Side-chain swaps in a nanobody against thioredoxin

Target, thioredoxin from Pseudomonadota: MPLPNPILCVTDASFEEDVLRPPGILLLDFWAPWCAPCRLLAPLLEELAAEYAGGIRVAKINADANAAAVERLAVRSLPTLILWQDGVERERVLGLSNKSRLAAMLDRYLED

Starting nanobody, numbered sequentially along the chain: QVQLQESGGGLVQPGGSLRLSCAASGSIVSDNTNGWYRQVPGKERELVATIEPGGITKFADSARGRFTISRGNAKNTVYLQMNNLKPEDTAVYYCWSFDFYNGYERTWGQGTQVTVSS

Computed backbone of the complex, before any changes:
């Protein structure tokens, strides 16, 4: 049985607690309901969350409902994925990507 | 280069109507997701309405039932029809366009003022 690893819903109010304070690896997806490429990315993130359970957390934040995070991070495009390690931004992926490229990125942060 | 020009704002009495226009150049409006935001000075912006390339529309709760969004493809223009206007609809209205195959960024207009006052 795979470990549970549900995708977290982040808001402006929860950003510090969900993104900045926790240790470890977080993949944060900026999306919007009207964004068709964001909808194409979502199932890939569900698959990655399941496959990397115990190693990474995956979260999403609605860019239209959370203007402060968008402004703070200067998110200009959707989807935007930001990889965090111990509350520090390490990488960004702008626009659509495929699962194998995202997996290769995650593997770089999990190798010991 | 995509450019957007809003028009149709102005002063209107409560219960009145306005039609905002967003004329586009440098892209075809039917190929993009388009939308309208509004902002009251000192407050956070609010998404008002969107229309996707397939014609799917979505509205903020405050606008549902009173506003419609449409395209005039011959004029390459997006419209926001606002009916039964209320003082709380007073804001600067911005149109925007999103081309999900190119750029992944939104293009914004300059805004048009709507004032609902007796």
């Amino acid at each position: 049985m795979p470990l549970p690893n549900p995708i977290l819903c982040v808001t402006d109010a929860s950003f510090e607690e969900d993104v900045l304070r926790p240790p470890g690896i977080l993949l944060l997806d900026f999306w919007a309901p009207w964004c068709a490429p964001c909808r194409l990315l979502a199932p890939l993130l569900e698959e990655l969350a399941a496959e990397y359970a115990g190693g990474i957390r995956v979260a999403k934040i609605n860019a239209d409902a959370n203007a402060a995070a968008v402004e703070r991070l200067a998110v200009r495009s959707l989807p935007t994925l930001i990889l965090w390690q111990d509350g520090v931004e390490r990488e960004r992926v702008l626009g659509l990507s495929n699962k194998s490229r995202l997996a290769a990125m995650l593997d770089r942060y999990l190798e010991d | 280069q995509v450019q957007l020009q809003e028009s149709g704002g102005g002063l209107v009495q409560p219960g009145g109507s306005l039609r905002l226009s967003c004329a586009a150049s440098g892209s075809i409006v039917s190929d993009n997701t388009n939308g309208w935001y509004r902002q009251v000075p000192g407050k956070e912006r609010e998404l008002v309405a969107t229309i996707e390339p397939g014609g799917i529309t979505k509205f903020a709760d405050s606008a549902r039932g009173r506003f419609t969004i449409s395209r005039g493809n011959a004029k390459n223009t997006v419209y926001l029809q606002m009916n039964n206007l209320k003082p709380e609809d007073t804001a600067v209205y911005y149109c925007w366009s999103f081309d999900f195959y190119n750029g992944y960024e939104r293009t914004w207009g300059q805004g048009t003022q709507v004032t609902v006052s007796s």

However plausible they seem, all structures and binding effects described here were computed, not measured.

1. The swap R106W, in CDR3, outperformed the starting design in silico by a wide margin. Arg106 had rested against target Trp34 and formed a salt bridge with target Asp64. Trp106 gave up that bridge but lay against the target's Trp34, Ala63, Val70 and Leu78, with a main-chain hydrogen bond to its Arg76. The pose shifted: binder Arg45 reached the backbone of target Ala63 and Asp64 and leaned on Ala67, while binder Glu52 lost its salt bridge to target Arg39 and binder Glu105 loosened from target Arg76 and Ser77. Covering a nonpolar patch with a large ring was apparently worth more than the lost charge pairs. This became the working design.

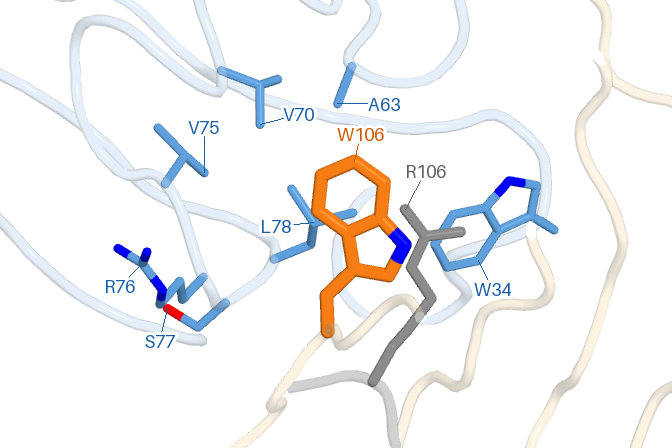
R106W, with the old side chain in gray, the new one in orange, and target residues including Trp34, Ala63, Val70 and Leu78 in blue. In every panel, a dashed line is a polar contact in that particular model; some don't hold up in repeat predictions, and the text doesn't count them.

2. F98T with G103N was far inferior to the working design by the score. Phe98 had nestled against target Trp34, Cys35, Pro37 and Leu78, whereas Gly103 only grazed target Ser77. The variant could not be placed reliably on the target. Threonine may have been too small to cover that surface, though the swaps were not separated. Neither was kept.

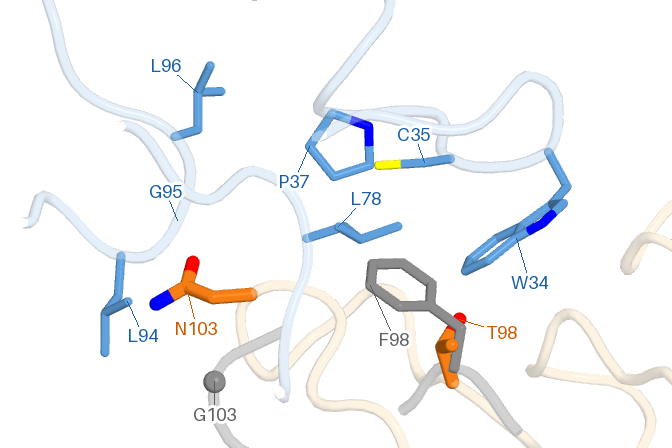
F98T and G103N, shown with target Trp34, Cys35, Pro37 and Leu78.

3. Together, E52Q and Y104W were predicted to diminish binding sharply. Glu52 had no lasting contact in the working design, but Tyr104 lay against target Pro37, Gly95 and Leu96 and shared a backbone hydrogen bond with target Leu78. No dependable pose emerged to show what either replacement did, and the pair was dropped.

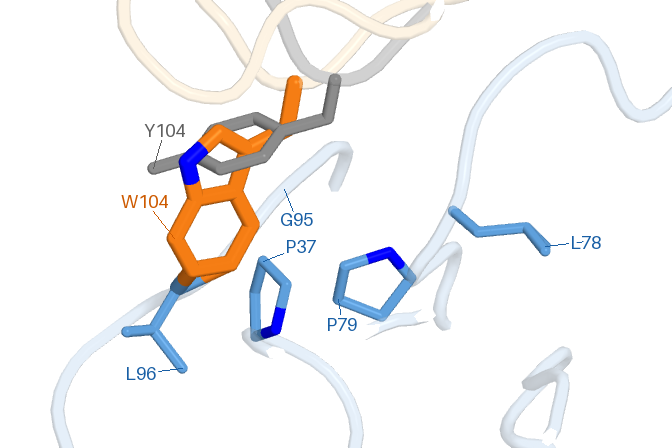
Y104W beside target Pro37, Leu78, Gly95 and Leu96.

4. Y104G underperformed badly in silico and was discarded. Its placement on the target was uncertain. Glycine removed the ring that had covered target Pro37, Gly95 and Leu96, and its flexibility may also have loosened the stretch of backbone bonded to target Leu78.

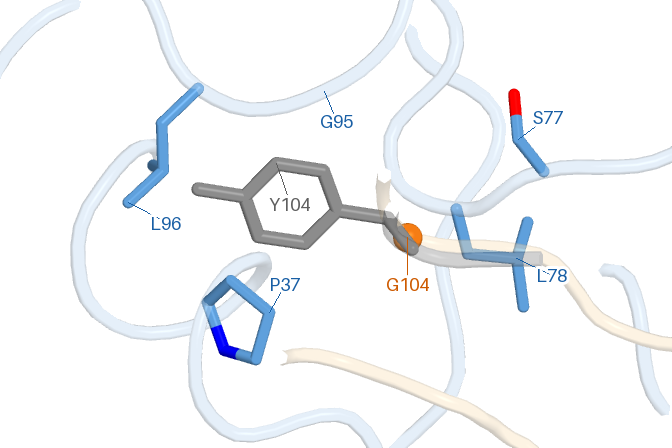
Y104G laid onto the working design's pose, near target Pro37, Leu78, Gly95 and Leu96.

5. By the score, W96A with G103D was far inferior, and it was set aside. Binder Trp96 had pressed against target Trp34, and Gly103 had brushed target Ser77; the variant had no trustworthy pose. Losing contact between the tryptophans was a plausible cost, but so was putting a charged, less flexible residue in the loop.

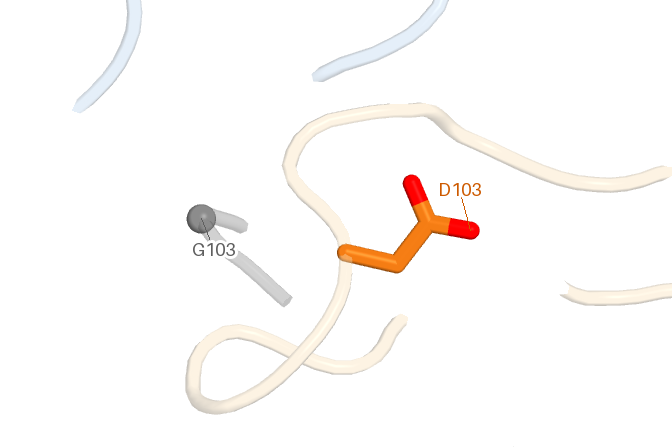
G103D laid onto the working design's pose, with no target residue close enough to draw.

6. Y104W alone was predicted to diminish binding greatly and was not kept. With no reliable pose, it was unclear whether tryptophan could take over tyrosine's contacts with target Pro37, Gly95 and Leu96. In this working design, the swap was thus enough to cause a setback like that of trial 3 without E52Q.

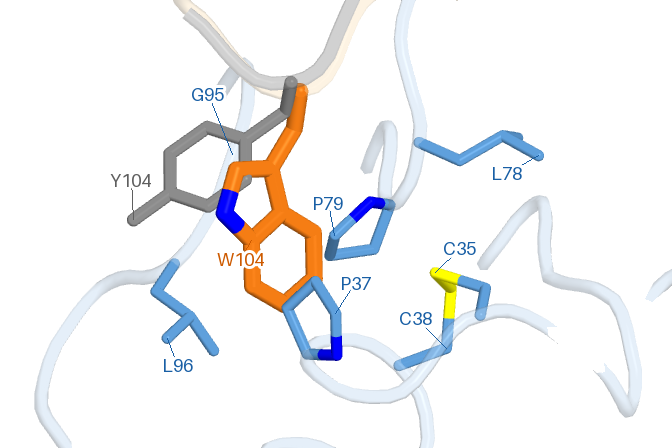
Y104W overlaid on the working design's pose, with target Pro37, Leu78, Gly95 and Leu96.

7. The pair F98L and Y104N heavily underperformed the working design in silico and was dropped. Both original rings had touched target Pro37, and without them no convincing complex was found. Leucine remained nonpolar but lacked a flat face, and asparagine was small and polar, so either could have weakened the packing around that proline.

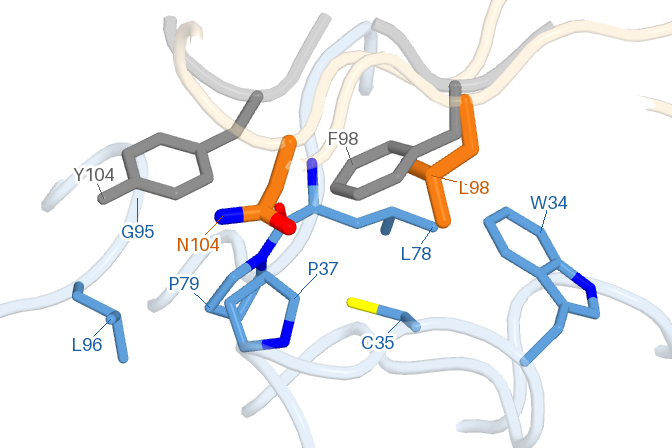
F98L and Y104N on the working design's pose, near target Trp34, Pro37, Leu78 and Leu96.

8. Y104M with E105W came out far inferior by the score and was not adopted. A flexible chain replaced the ring on target Pro37, Gly95 and Leu96, and a bulky ring replaced a glutamate that only skimmed target Arg76 and Ser77. The resulting pose was too uncertain to tie the loss to either swap.

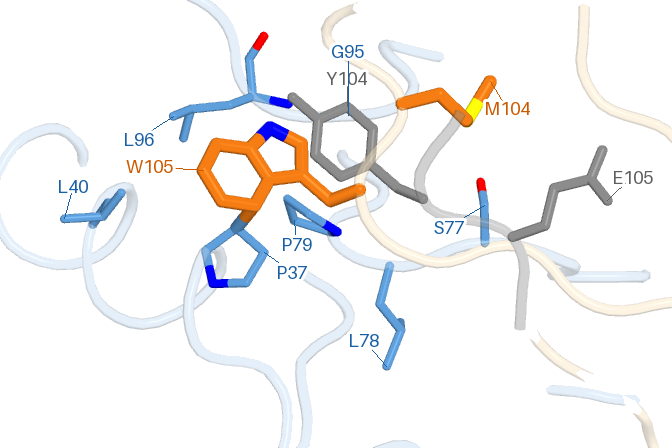
Y104M and E105W, shown with target Pro37, Ser77, Leu78 and Leu96.

9. Y104H underperformed in silico, though less severely than the earlier swaps at this position. His104 preserved the backbone hydrogen bond with target Leu78 and the contact with target Pro37, but no longer rested on target Gly95 and Leu96. The smaller, more polar ring seemed to do only part of the job, and Tyr104 stayed.

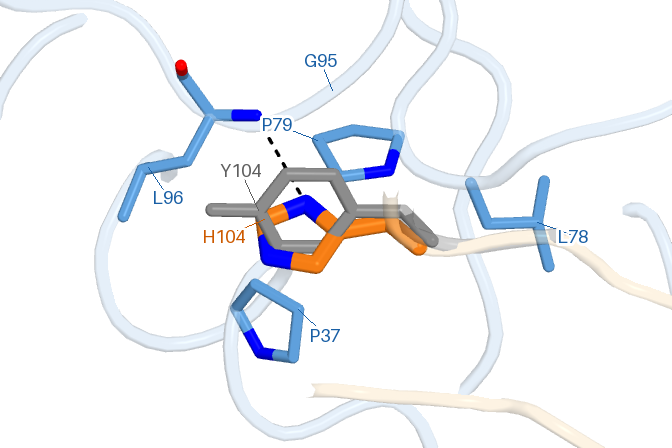
Y104H with target Pro37, Leu78, Gly95 and Leu96.

10. Combining T33S and Y104R was predicted to diminish binding steeply, and both were dropped. Thr33, in CDR1, had touched target Trp34, while Tyr104 had covered target Pro37, Gly95 and Leu96. The variant settled into no clear pose. A charged side chain may have suited that uncharged surface poorly, although the loss of threonine's methyl group could also have mattered.

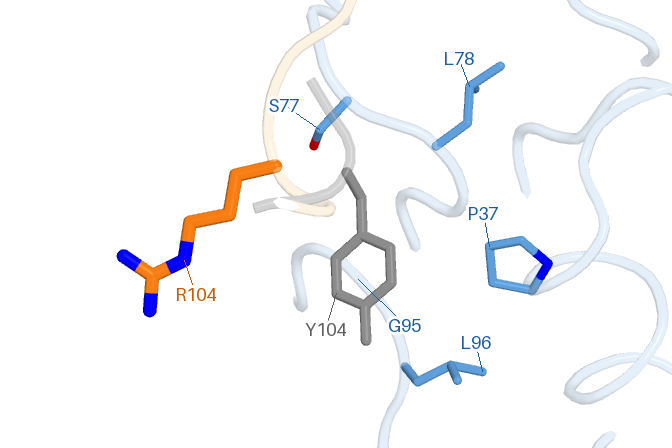
Y104R laid onto the working design's pose, beside target Pro37, Leu78, Gly95 and Leu96.

11. E105Y was far inferior by the score, so Glu105 remained. Like the glutamate, the tyrosine made only glancing contact with target Arg76 and Ser77, and binder Phe100 gained a contact with target Ala36. These contacts did not explain so large a loss. Removing a negative charge near target Arg76 was one possible cause.

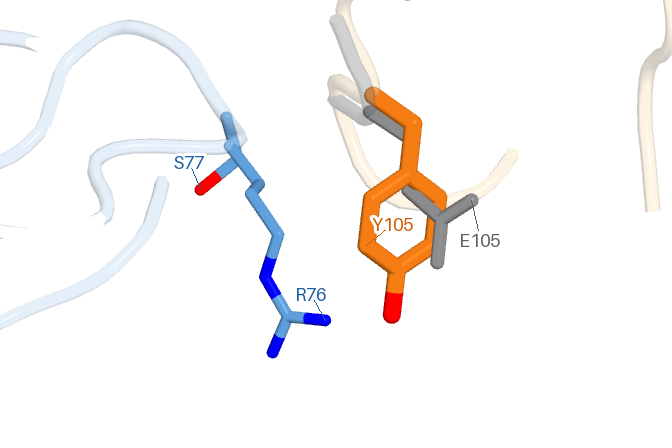
E105Y next to target Arg76 and Ser77.

12. F98Y with G103N was predicted to boost binding. Tyr98 retained phenylalanine's contacts with target Trp34, Pro37 and Leu78, though not Cys35 in this model, and added a hydrogen bond to the backbone of target Leu78. Asn103 merely brushed target Ser77, as glycine had. A hydroxyl that satisfied a backbone group while the ring stayed packed was the likelier source of the gain, but F98Y was not tested alone. Since trial 2 also carried G103N, tyrosine was clearly favored over threonine at 98. Both swaps entered the working design.

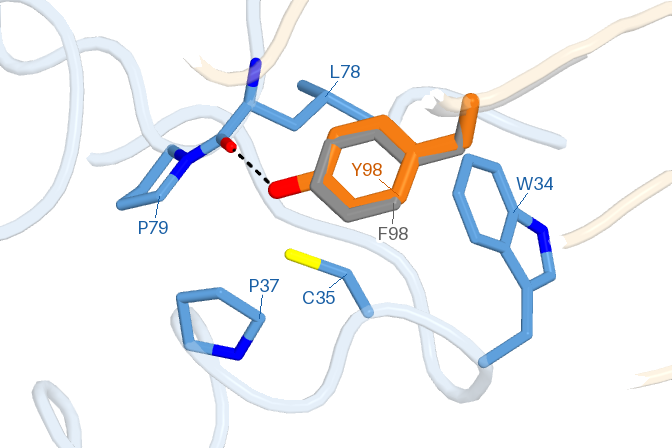
F98Y among target Trp34, Cys35, Pro37 and Leu78.

13. F100E with Y104W outperformed the new working design in silico, and both were carried forward. Glu100 touched target Pro37, as Phe100 had. Trp104 matched tyrosine's contacts with target Pro37, Gly95 and Leu96 and its backbone hydrogen bond with target Leu78, so the contacts gave no clear reason for the gain. Y104W had fared very poorly in trials 3 and 6, which suggested that its value depended on its neighbors. Glu100, Tyr98 or Asn103 may have helped the loop accommodate the larger ring.

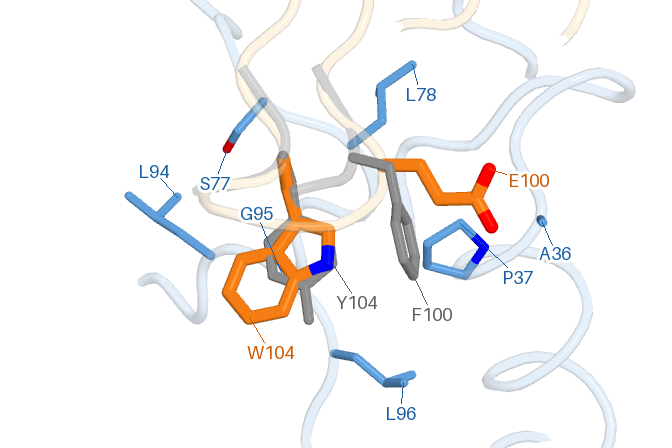
F100E and Y104W, shown with target Ala36, Pro37, Leu78, Gly95 and Leu96.

14. K58D with W106R proved far inferior by the score and was discarded. Binder position 58, in CDR2, had no stable contact before or after. Arg106 kept target Trp34 and regained the salt bridge to target Asp64, but lost tryptophan's hold on target Ala63, Val70, Leu78 and the Arg76 backbone. Binder Arg45 let go of target Ala63 and Ala67, and binder Trp104 of target Leu96. A restored salt bridge between binder Glu52 and target Arg39 evidently did not compensate.

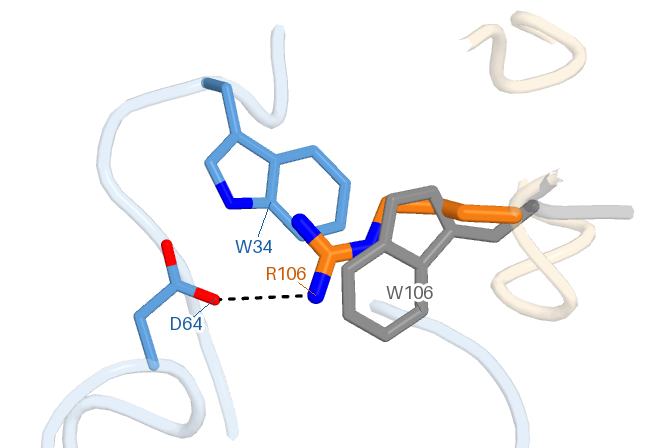
W106R with target Trp34 and Asp64, the old binder laid onto the new pose.

15. In silico, N34V with W106R underperformed by a wide margin, and neither was kept. The binder's residue 34, in CDR1, did not steadily engage the target as asparagine or valine. Arg106 again traded broad nonpolar contact for the bridge to target Asp64, and binder Arg45 lost its hydrogen bonds to the backbone of target Ala63 and Asp64. Target Arg39 paired with binder Glu52 but also sat near the positive charge of binder Lys58, as in the starting design.

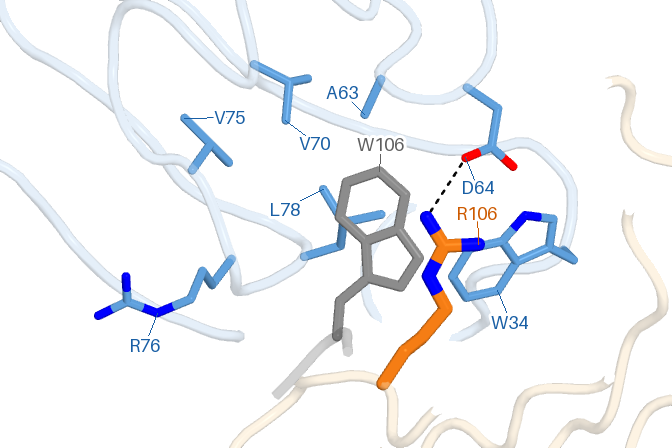
W106R near target Trp34, Ala63, Asp64, Val70 and Leu78.

16. G54D with W106R was predicted to diminish binding strongly, leaving the working design unchanged. Neither glycine nor aspartate at binder position 54 made a lasting contact. Arg106 touched target Trp34 and bridged to target Asp64, but no longer covered target Ala63, Val70 and Leu78. Binder Thr33 returned to target Trp34, while binder Arg45 lost the same contacts as in trial 15. The repeated pattern pointed toward the shared swap.

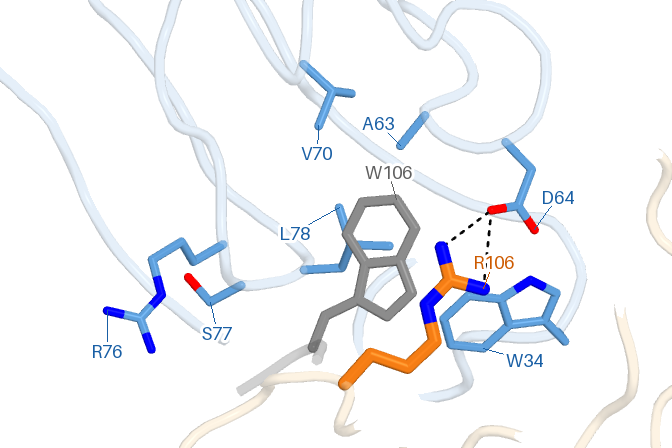
W106R shown with target Trp34, Asp64, Val70 and Arg76.

17. Y98R with E100D was far inferior by the score and was dropped. In the working design, Tyr98 lay against target Trp34, Cys35, Pro37 and Leu78 and bonded to that leucine's backbone, while Glu100 touched target Pro37. No credible pose was found for the variant. Arginine probably fitted the largely nonpolar site poorly, though the shorter aspartate may have contributed.

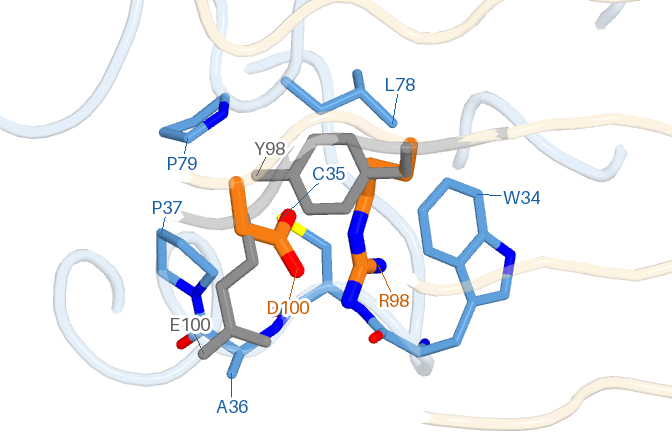
Y98R and E100D laid onto the working design's pose, with target Trp34, Cys35, Pro37 and Leu78.

18. W104T with W106M greatly underperformed in silico and was not retained. The pose shifted: Met106 moved onto target Trp34, Cys35 and Pro37 and took over the backbone hydrogen bond with target Leu78, leaving Thr104 only a backbone bond to target Leu96. In the binder's framework, Glu44 met target Ala65, and Arg45 gained a salt bridge and a main-chain bond with target Asp64 but lost target Ala63. Binder Tyr37 parted from target Asp64. The smaller side chains seemed unable to hold CDR3 in its previous alignment.

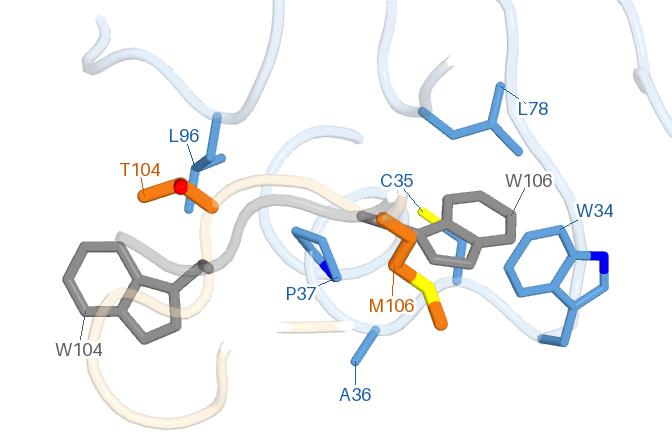
W104T and W106M with target Trp34, Pro37, Leu78 and Leu96, the old binder laid onto the new pose.

19. W106R by itself was predicted to diminish binding sharply, so Trp106 stayed. Arginine gave up target Ala63, Val70 and Leu78 and the backbone bond to target Arg76, and binder Arg45 lost its contacts with target Ala63, Asp64 and Ala67. Salt bridges to target Asp64 and Arg39 returned, and binder Thr33 and Glu52 touched target Trp34, without making up the difference. This reversal alone was enough to produce a loss like those of trials 14 to 16.

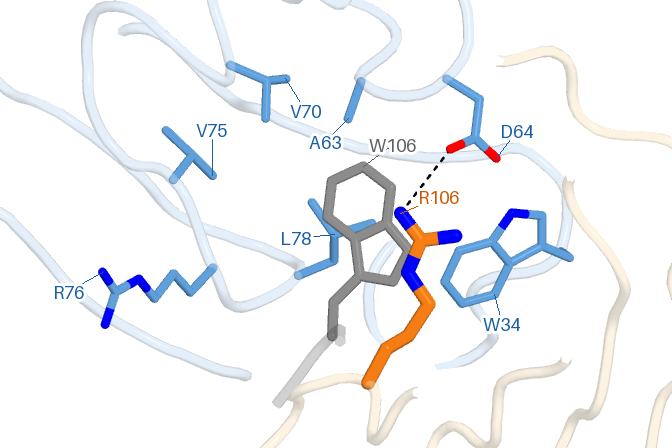
W106R beside target Trp34, Ala63, Asp64, Val70 and Leu78.

The best design overall came from trial 13 and carried F98Y, F100E, G103N, Y104W and R106W. It was far superior to the start by the score, and its interface was predicted with confidence.

Final nanobody: QVQLQESGGGLVQPGGSLRLSCAASGSIVSDNTNGWYRQVPGKERELVATIEPGGITKFADSARGRFTISRGNAKNTVYLQMNNLKPEDTAVYYCWSYDEYNNWEWTWGQGTQVTVSS

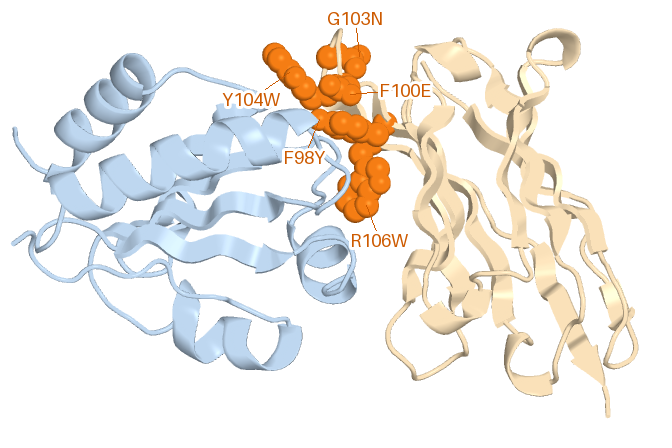
The whole final complex, with the target in pale blue, the binder in pale orange and the side chains that differ from the start as orange spheres.

Against this thioredoxin, the predictions favored a CDR3 that laid aromatic rings on nonpolar surface and hydrogen-bonded to the target's backbone. The clearest preference was for tryptophan at binder position 106, covering target Trp34, Ala63, Val70 and Leu78. Binder position 98 did best as tyrosine, with its ring against target Trp34 and Pro37 and a hydrogen bond to target Leu78. Binder position 104 called for a large aromatic over target Pro37, Gly95 and Leu96: tyrosine served, and tryptophan was favored only alongside binder Tyr98, Glu100 and Asn103. Around this core, binder Thr50 and Trp96 rested on target Trp34, binder Tyr37 and Arg45 held the region around target Asp64, and binder Trp108 met target Arg76, though none of these was tested alone.

The predictions argued against trading Trp106 for arginine and its salt bridge, and against tyrosine in place of binder Glu105. They also disfavored every variant that put a nonaromatic residue at binder position 96, 98 or 104, although most of those carried a second swap.